# Reshaping a nanobody against a DUF4878 protein

The starting design was a 122-residue nanobody, modelled against a DUF4878 domain-containing protein from unclassified Acidobacteriota. Nothing here was measured: the structures and the effects on binding are all computational predictions.

Target, possibly one domain of the full protein: MGSFARLNGMRSPAAASLLLLLSLTACGPSAERRATEEPRIEAAVRAYLVAMAEAYRTEDASRLAGVATQREVSGLERRLQDLGAEGRRLEVALDDLVIEEINQYNATNATVRTIERWDLQVVDRGSGTVLSESLGQRNRAAYHLVRERGTWLVLFRQLLQTVE

Starting nanobody: QVQLQESGGGLVQAGGSLRLSCAASGTSLRISVAGWYRQAPGKEREFVATILRSGGTNYADSVKGRFTISRDNAKNTVYLQMNSLKPEDTAVYYCAVGRITLDYPRTDFQYWGQGTQVTVSS

The two are predicted to dock like this:
């Protein structure tokens, strides 16, 4: 696995020790991989949030296929089934998204932390009456992503705290 | 530590009025839905009124036109004005507060007060 990769801001030392040996770079592939994958990891979180909103709008958890693992799809399916059993639906709008941090731990695992502002309303399907709501609420969330067959998927999302 | 404290209950003659208050601490009513429920002896707890963060209100049919729910966000307090009271309004009245998230989109109320007794004599 020995290719030289450019490290972020790193300079070779003057001493002849590692270099070639290594080069050096034991850090290089990791830094290069992070620089290449971070935009894809961020895009995966953004695609997941779009798909989540679409899944609630269409009441179809399969909208998460391709952006989330089956674990997440099944969890959303259960939430949609619970709402439907009560004759209700969730109206959703994502008003703001801030990506606070992206951490790729290895080639196939990453976490992302966000601050998200959602407008949410639980609506009675028959009457259209708004039964409950959370408007303008900002929440910090954490995502764990895995890479499968070259694609980053959300394994789970965890709500951390409400933010003002 | 979310706490809800009801006040304003008591004994009143039919046709009279009472105003219930529910002061909240440990949570902000600005981002929550709040409501009033009541339970008469031997009956299940029943819905009375809710008020949404947006200001929208919902009432049980049995109280529409007689009861008004309101909220003062500066005081973090929810009110239930009860007019034209009837003996069948006799119950323990409970304040409740809840909120929803993407991960918990149910309308269950997570926080409840201890209740205040309202007794309407004929």
């Amino acid at each position: 696995m020995g290719s030289f990769a450019r490290l972020n801001g790193m300079r070779s030392p003057a001493a002849a020790s590692l270099l070639l040996l290594l080069s050096l770079t034991a850090c290089g592939p990791s830094a290069e991989r992070r620089a290449t994958e971070e935009p894809r990891i961020e895009a995966a979180v953004r695609a997941y949030l779009v798909a989540m909103a679409e899944a609630y709008r269409t009441e179809d958890a399969s909208r998460l296929a391709g952006v989330a693992t089956q674990r997440e799809v099944s969890g959303l399916e259960r939430r949609l089934q619970d709402l439907g059993a009560e004759g209700r639906r969730l109206e959703v709008a994502l008003d703001d998204l801030v990506i606070e941090e992206i951490n790729q731990y290895n080639a196939t695992n990453a976490t992302v932390r966000t601050i998200e502002r959602w407008d949410l309303q639980v609506v009675d399907r028959g009457s259209g009456t708004v039964l409950s709501e959370s408007l303008g609420q900002r929440n910090r969330a954490a995502y764990h992503l895995v890479r499968e067959r070259g694609t980053w998927l959300v394994l789970f999302r965890q709500l951390l705290q409400t933010v003002e | 530590q979310v706490q809800l404290q009801e006040s304003g209950g008591g004994l009143v003659q039919a046709g009279g009025s009472l105003r219930l208050s529910c002061a909240a601490s440990g949570t902000s009513l600005r981002i929550s839905v709040a409501g009033w429920y009541r339970q008469a002896p031997g009956k299940e707890r029943e819905f009375v009124a809710t008020i949404l963060r947006s200001g929208g209100t919902n009432y049980a049919d049995s109280v529409k036109g007689r009861f008004t729910i309101s909220r003062d966000n500066a005081k973090n307090t929810v009110y239930l004005q009860m007019n034209s009271l009837k003996p069948e309004d006799t119950a323990v009245y409970y304040c409740a507060v809840g909120r929803i998230t993407l991960d918990y989109p149910r309308t269950d109320f997570q926080y409840w007060g201890q209740g205040t007794q309202v007794t309407v004599s004929s």

Residues are numbered sequentially along each chain, without an antibody numbering scheme. The nanobody's CDR2 loop sat against the target strand running from Leu131 to Ser134, with hydrogen bonds to Glu133. Its CDR3 loop lay across the target's strands, including Leu120 and Val122, and reached the helical residues Tyr56 and Arg79. Each trial made one replacement in the template, the best design so far, and was compared with it.

Trial 1. Ile100Lys, in CDR3, was predicted to weaken binding greatly. The isoleucine had rested against the target's Leu120, Gln121, Val122, Ser132 and Glu133, and the lysine variant could not be placed reliably. Burying a charge beside leucine and valine was probably too costly.

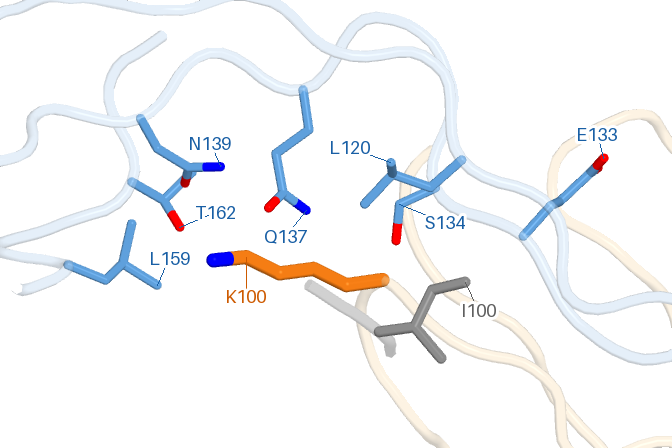
Ile100Lys laid onto the template's pose, with the old side chain in gray, the new one in orange and target residues, including Leu120 and Glu133, in blue. Here and below, any dashes link polar atoms that lie close in one sampled model; the text follows the consensus of the predictions, so the two can differ.

Trial 2. Asp108Glu, also in CDR3, ranked about level with the template, which was kept. Neither acid made lasting contact with the target, so an extra methylene had little to act on. The backbone hydrogen bond from the nanobody's Ile100 to the target's Ser134 disappeared at no evident cost.

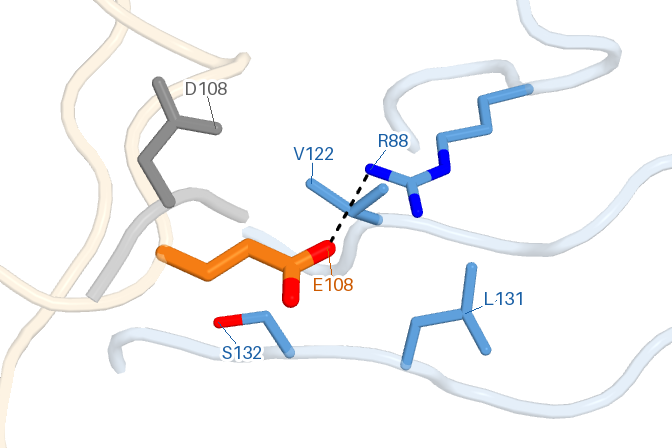
Asp108Glu with the target's Arg88, Val122, Leu131 and Ser132.

Trial 3. Asn58Leu, in CDR2, left predicted binding essentially unchanged and was not adopted. The asparagine only grazed the target's Thr129 and Val130, and leucine brushed those and Leu131, apparently too lightly for its hydrophobicity to pay. The Ile100 bond to Ser134 again dropped out.

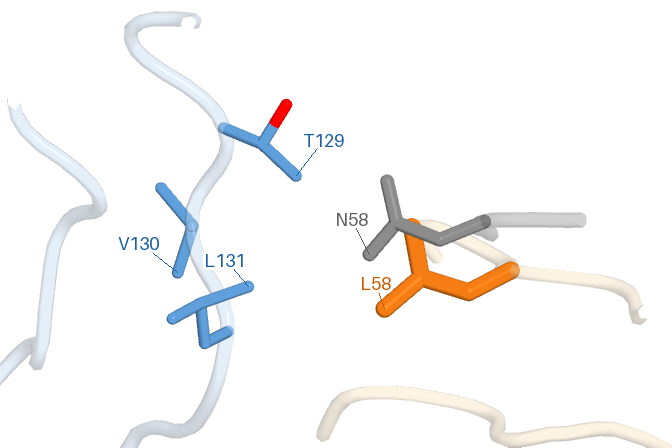
Asn58Leu with the target's Thr129, Val130 and Leu131.

Trial 4. With Thr107Ile in CDR3, the ranking hardly moved and the template stayed. Isoleucine kept the threonine's packing against the target's Val122, Leu131 and Ser132 but, lacking a hydroxyl, gave up the hydrogen bond to Arg88. Either that bond was worth little or the greasier side chain made up for it.

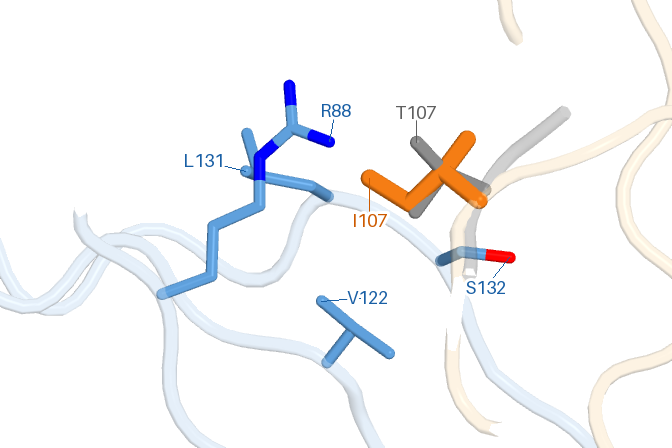
Thr107Ile with the target's Arg88, Val122, Leu131 and Ser132.

Trial 5. Ile100His ranked far lower than the template. The isoleucine's fit against the target's Leu120 and Val122 gave way to an uncertain binding arrangement. A flat, polar ring presumably suited this hydrophobic spot poorly, even without lysine's full charge.

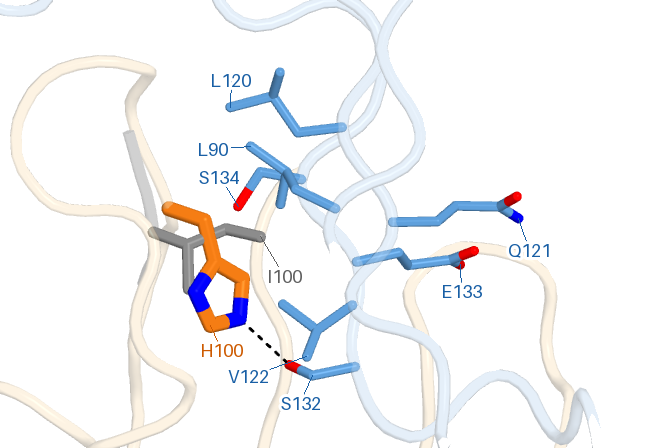
Ile100His with target residues including Leu120, Val122 and Glu133.

Trial 6. Ser54Arg, in CDR2, was predicted to weaken binding. Serine had hydrogen-bonded to the target's Glu133 through both backbone and side chain, whereas the arginine variant had no dependable placement. An arginine beside a glutamate looks attractive, but it may have been too long to replace a close-range hydroxyl.

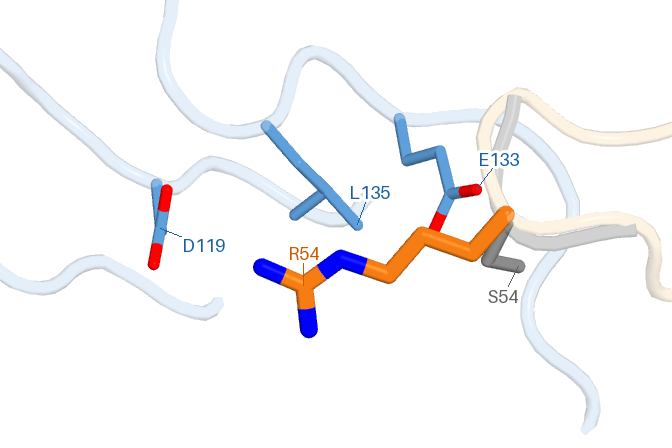
Ser54Arg laid onto the template's pose, with the target's Asp119, Glu133 and Leu135.

Trial 7. Leu102Trp, in CDR3, ranked lower. Like leucine, tryptophan lay against the target's Tyr56, Trp118 and Leu120 and kept a backbone hydrogen bond to Tyr56. It also reached Tyr48, Met52 and Arg157, while the backbone bond to Arg79 was lost. The large ring may have crowded the site; touching more residues did not mean a better fit.

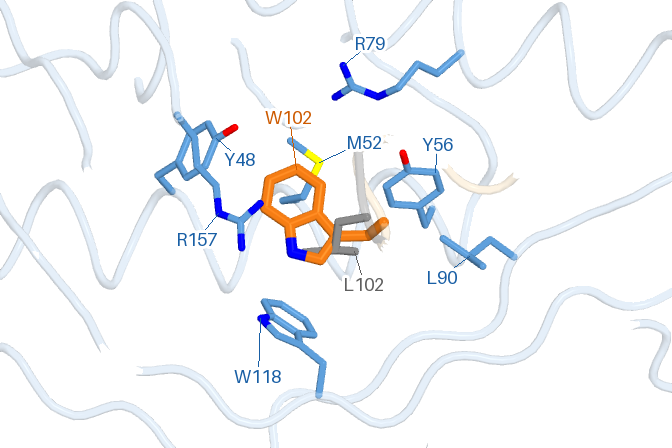
Leu102Trp with target residues including Tyr48, Met52, Tyr56 and Trp118.

Trial 8. Arg53Tyr, in CDR2, was predicted to strengthen binding greatly and became the template. Tyrosine kept the backbone hydrogen bond to the target's Glu133 but lost arginine's packing against Glu133 and Leu135 and its bond to the Leu135 backbone. Ile100 also lost its bond to Ser134. The gains came in CDR1: the nanobody's Arg30 bonded to the target's Gly136 backbone and leaned on Gln137, and its Ser32 bonded to the Glu133 backbone. Removing a long, charged side chain may have let that neighboring loop settle onto the target.

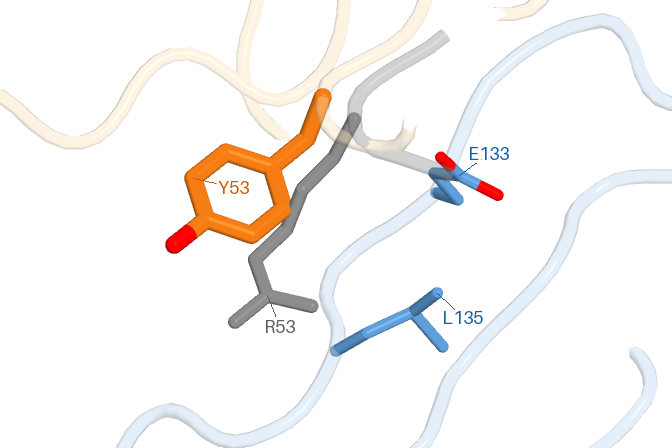
Arg53Tyr with the target's Glu133 and Leu135.

Trial 9. Leu52Tyr, next door in CDR2, ranked far below the new template. Leucine had nestled against the target's Val130, Ser132 and Glu133, and with tyrosine the complex could not be modelled with confidence. There was probably no room for a rigid ring so close to the strand.

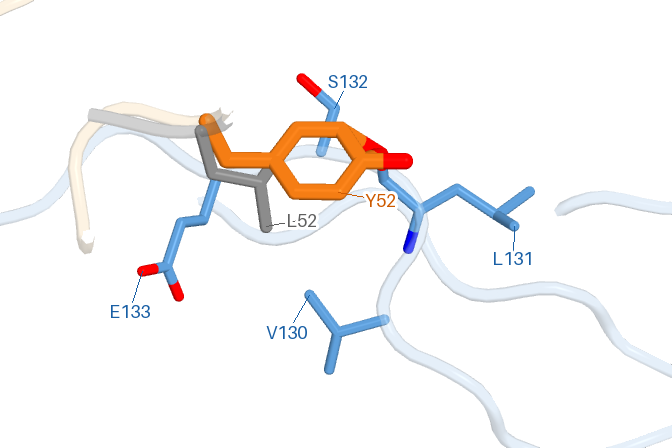
Leu52Tyr with the target's Val130, Leu131, Ser132 and Glu133.

Trial 10. Ile100Pro sharply weakened predicted binding. Isoleucine had covered the target's Leu120, Val122, Ser132 and Glu133, but no trustworthy arrangement emerged for proline. Although nonpolar, proline has less reach and constrains the backbone, so it likely underfilled the site or bent CDR3.

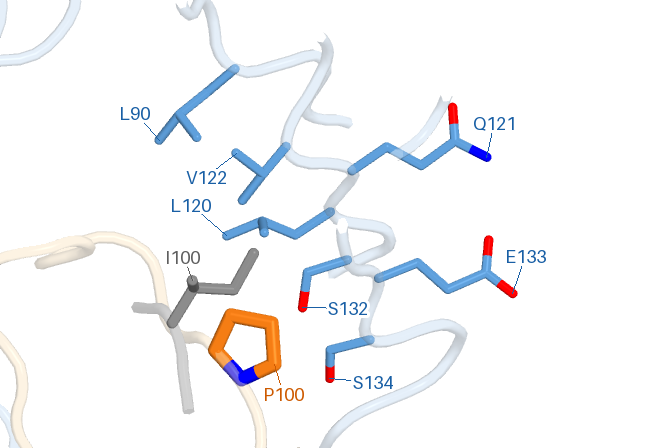
Ile100Pro with target residues including Leu120, Val122 and Ser132.

Trial 11. Tyr53Trp ranked lower than the template. Tryptophan kept the backbone bond to the target's Glu133 and added packing against Glu133 and Leu135, while the nanobody's Ile100 gained a backbone bond to Gln137. However, Arg30 lost its hold on the target's Gly136 and Gln137. That hold had also been absent with arginine at 53, suggesting that tyrosine best accommodated CDR1.

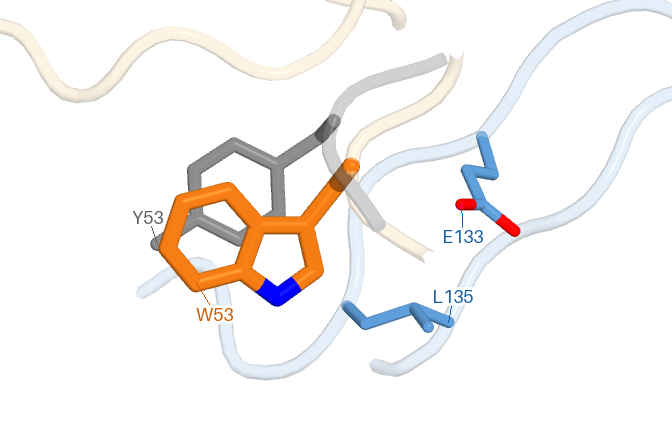
Tyr53Trp with the target's Glu133 and Leu135.

Trial 12. For Thr101Leu, in CDR3, the prediction was weaker binding. Both side chains lay against the target's Leu159, and the contacts did not explain the drop.

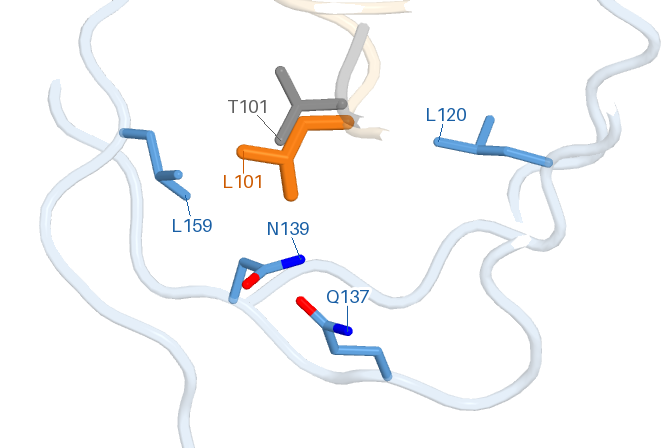
Thr101Leu with the target's Leu120, Gln137, Asn139 and Leu159.

Trial 13. Leu52Val ranked higher and was carried forward alongside Tyr53. Leucine had touched the target's Val130, Ser132 and Glu133, whereas valine sat against Leu131 and Glu133. The nanobody's Ser32 also gained a backbone-to-backbone hydrogen bond with Glu133. A shorter side chain plausibly let the nanobody draw closer to the strand, consistent with the poor showing of bulky tyrosine here.

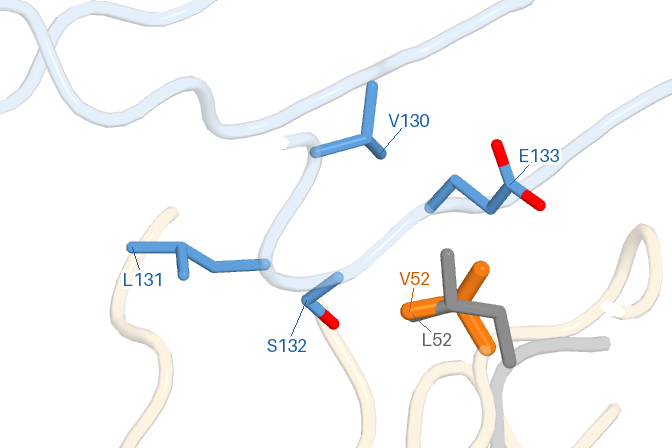
Leu52Val with the target's Val130, Leu131, Ser132 and Glu133.

Trial 14. Val33Thr, in CDR1, was predicted to weaken binding considerably. Valine had rested on the target's Ser132, while threonine hydrogen-bonded to it and to the Glu133 backbone. The nanobody's Leu102 also regained its backbone bond to Arg79. But Ser32 lost its bonds to the Glu133 backbone, and Val52 came away from Leu131. The new hydroxyl seemed to compete with a better arrangement along the strand.

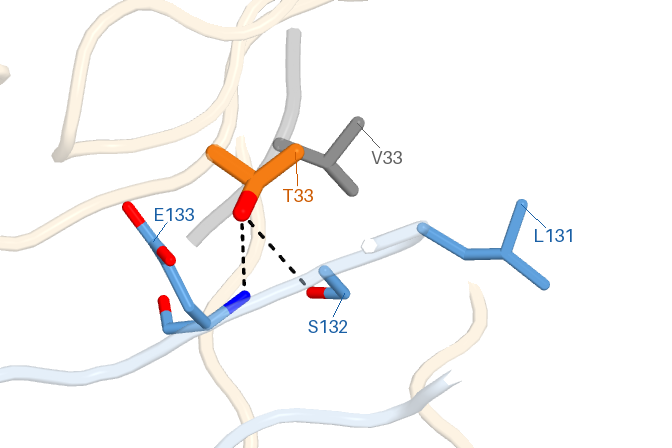
Val33Thr with the target's Leu131, Ser132 and Glu133.

Trial 15. Ile100Pro, now tried on the template carrying Val52, ranked far lower. Isoleucine's packing against the target's Leu120, Val122, Ser132 and Glu133 was again replaced by an unresolved fit. The change in CDR2 had evidently not eased the demands on this position.

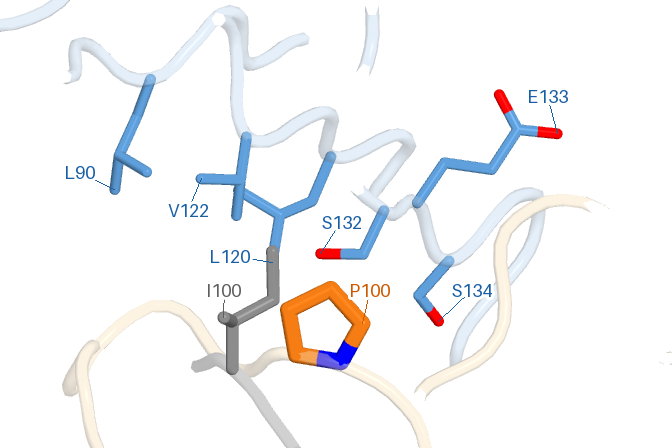
Ile100Pro with target residues including Leu90, Leu120 and Val122.

Trial 16. Gly98Arg, in CDR3, brought a large drop in predicted binding. Glycine had no persistent contact with the target, yet the arginine variant could not be positioned with any certainty. Glycine may have supplied space or backbone flexibility that the loop needed.

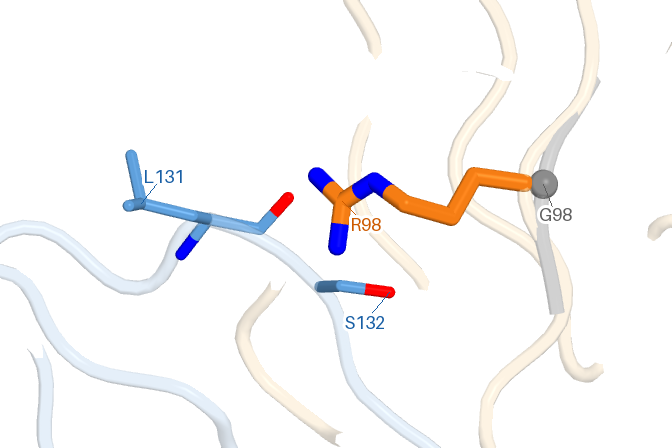
Gly98Arg laid onto the template's pose, with the target's Leu131 and Ser132.

The best design overall came from trial 13 and carried Leu52Val + Arg53Tyr. It ranked far higher than the start, and its interface was predicted with confidence.

Final nanobody: QVQLQESGGGLVQAGGSLRLSCAASGTSLRISVAGWYRQAPGKEREFVATIVYSGGTNYADSVKGRFTISRDNAKNTVYLQMNSLKPEDTAVYYCAVGRITLDYPRTDFQYWGQGTQVTVSS

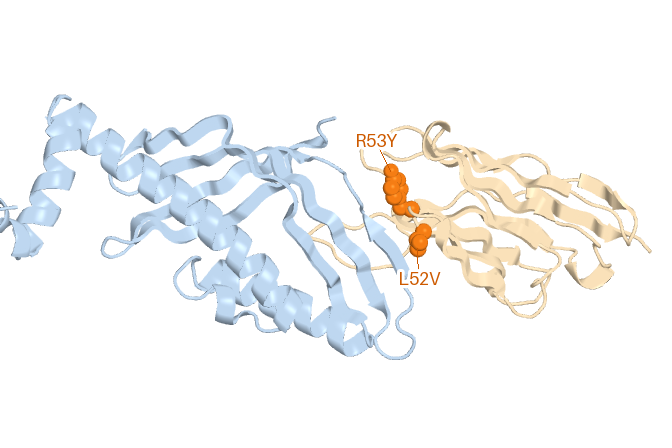
The whole final complex, with the target in pale blue, the nanobody in pale orange and the side chains that differ from the start as orange spheres.

The predictions favored a binder that fits closely along the target's Leu131 to Ser134 strand. In the final model, the nanobody's Ser32, Tyr53 and Ser54 hydrogen-bonded to Glu133, and Arg30 reached the Leu135 backbone and Gln137. Tyr53 lay against Glu133 and Leu135. Among the side chains tried, this region preferred small, nonpolar valine at 33 and 52, tyrosine at 53 and compact serine at 54.

In CDR3, the predictions favored branched hydrophobic side chains: Ile100 over the target's Leu120 and Val122, and Leu102 against Met52, Tyr56 and Trp118. The nanobody's Asp103 formed a salt bridge with Arg157 and its Pro105 lay against Arg79, Leu83 and Leu90, though neither was varied. Threonine was preferred to leucine at 101, while 58, 107 and 108 tolerated the replacements tried.

The predictions argued against charge, a polar ring or proline at 100, a hydroxyl at 33, and extra bulk at 52, 54, 98 and 102. Added contacts alone were a poor guide: the replacements that strengthened predicted binding were those in CDR2 that brought CDR1 into hydrogen bonds with the target's backbone.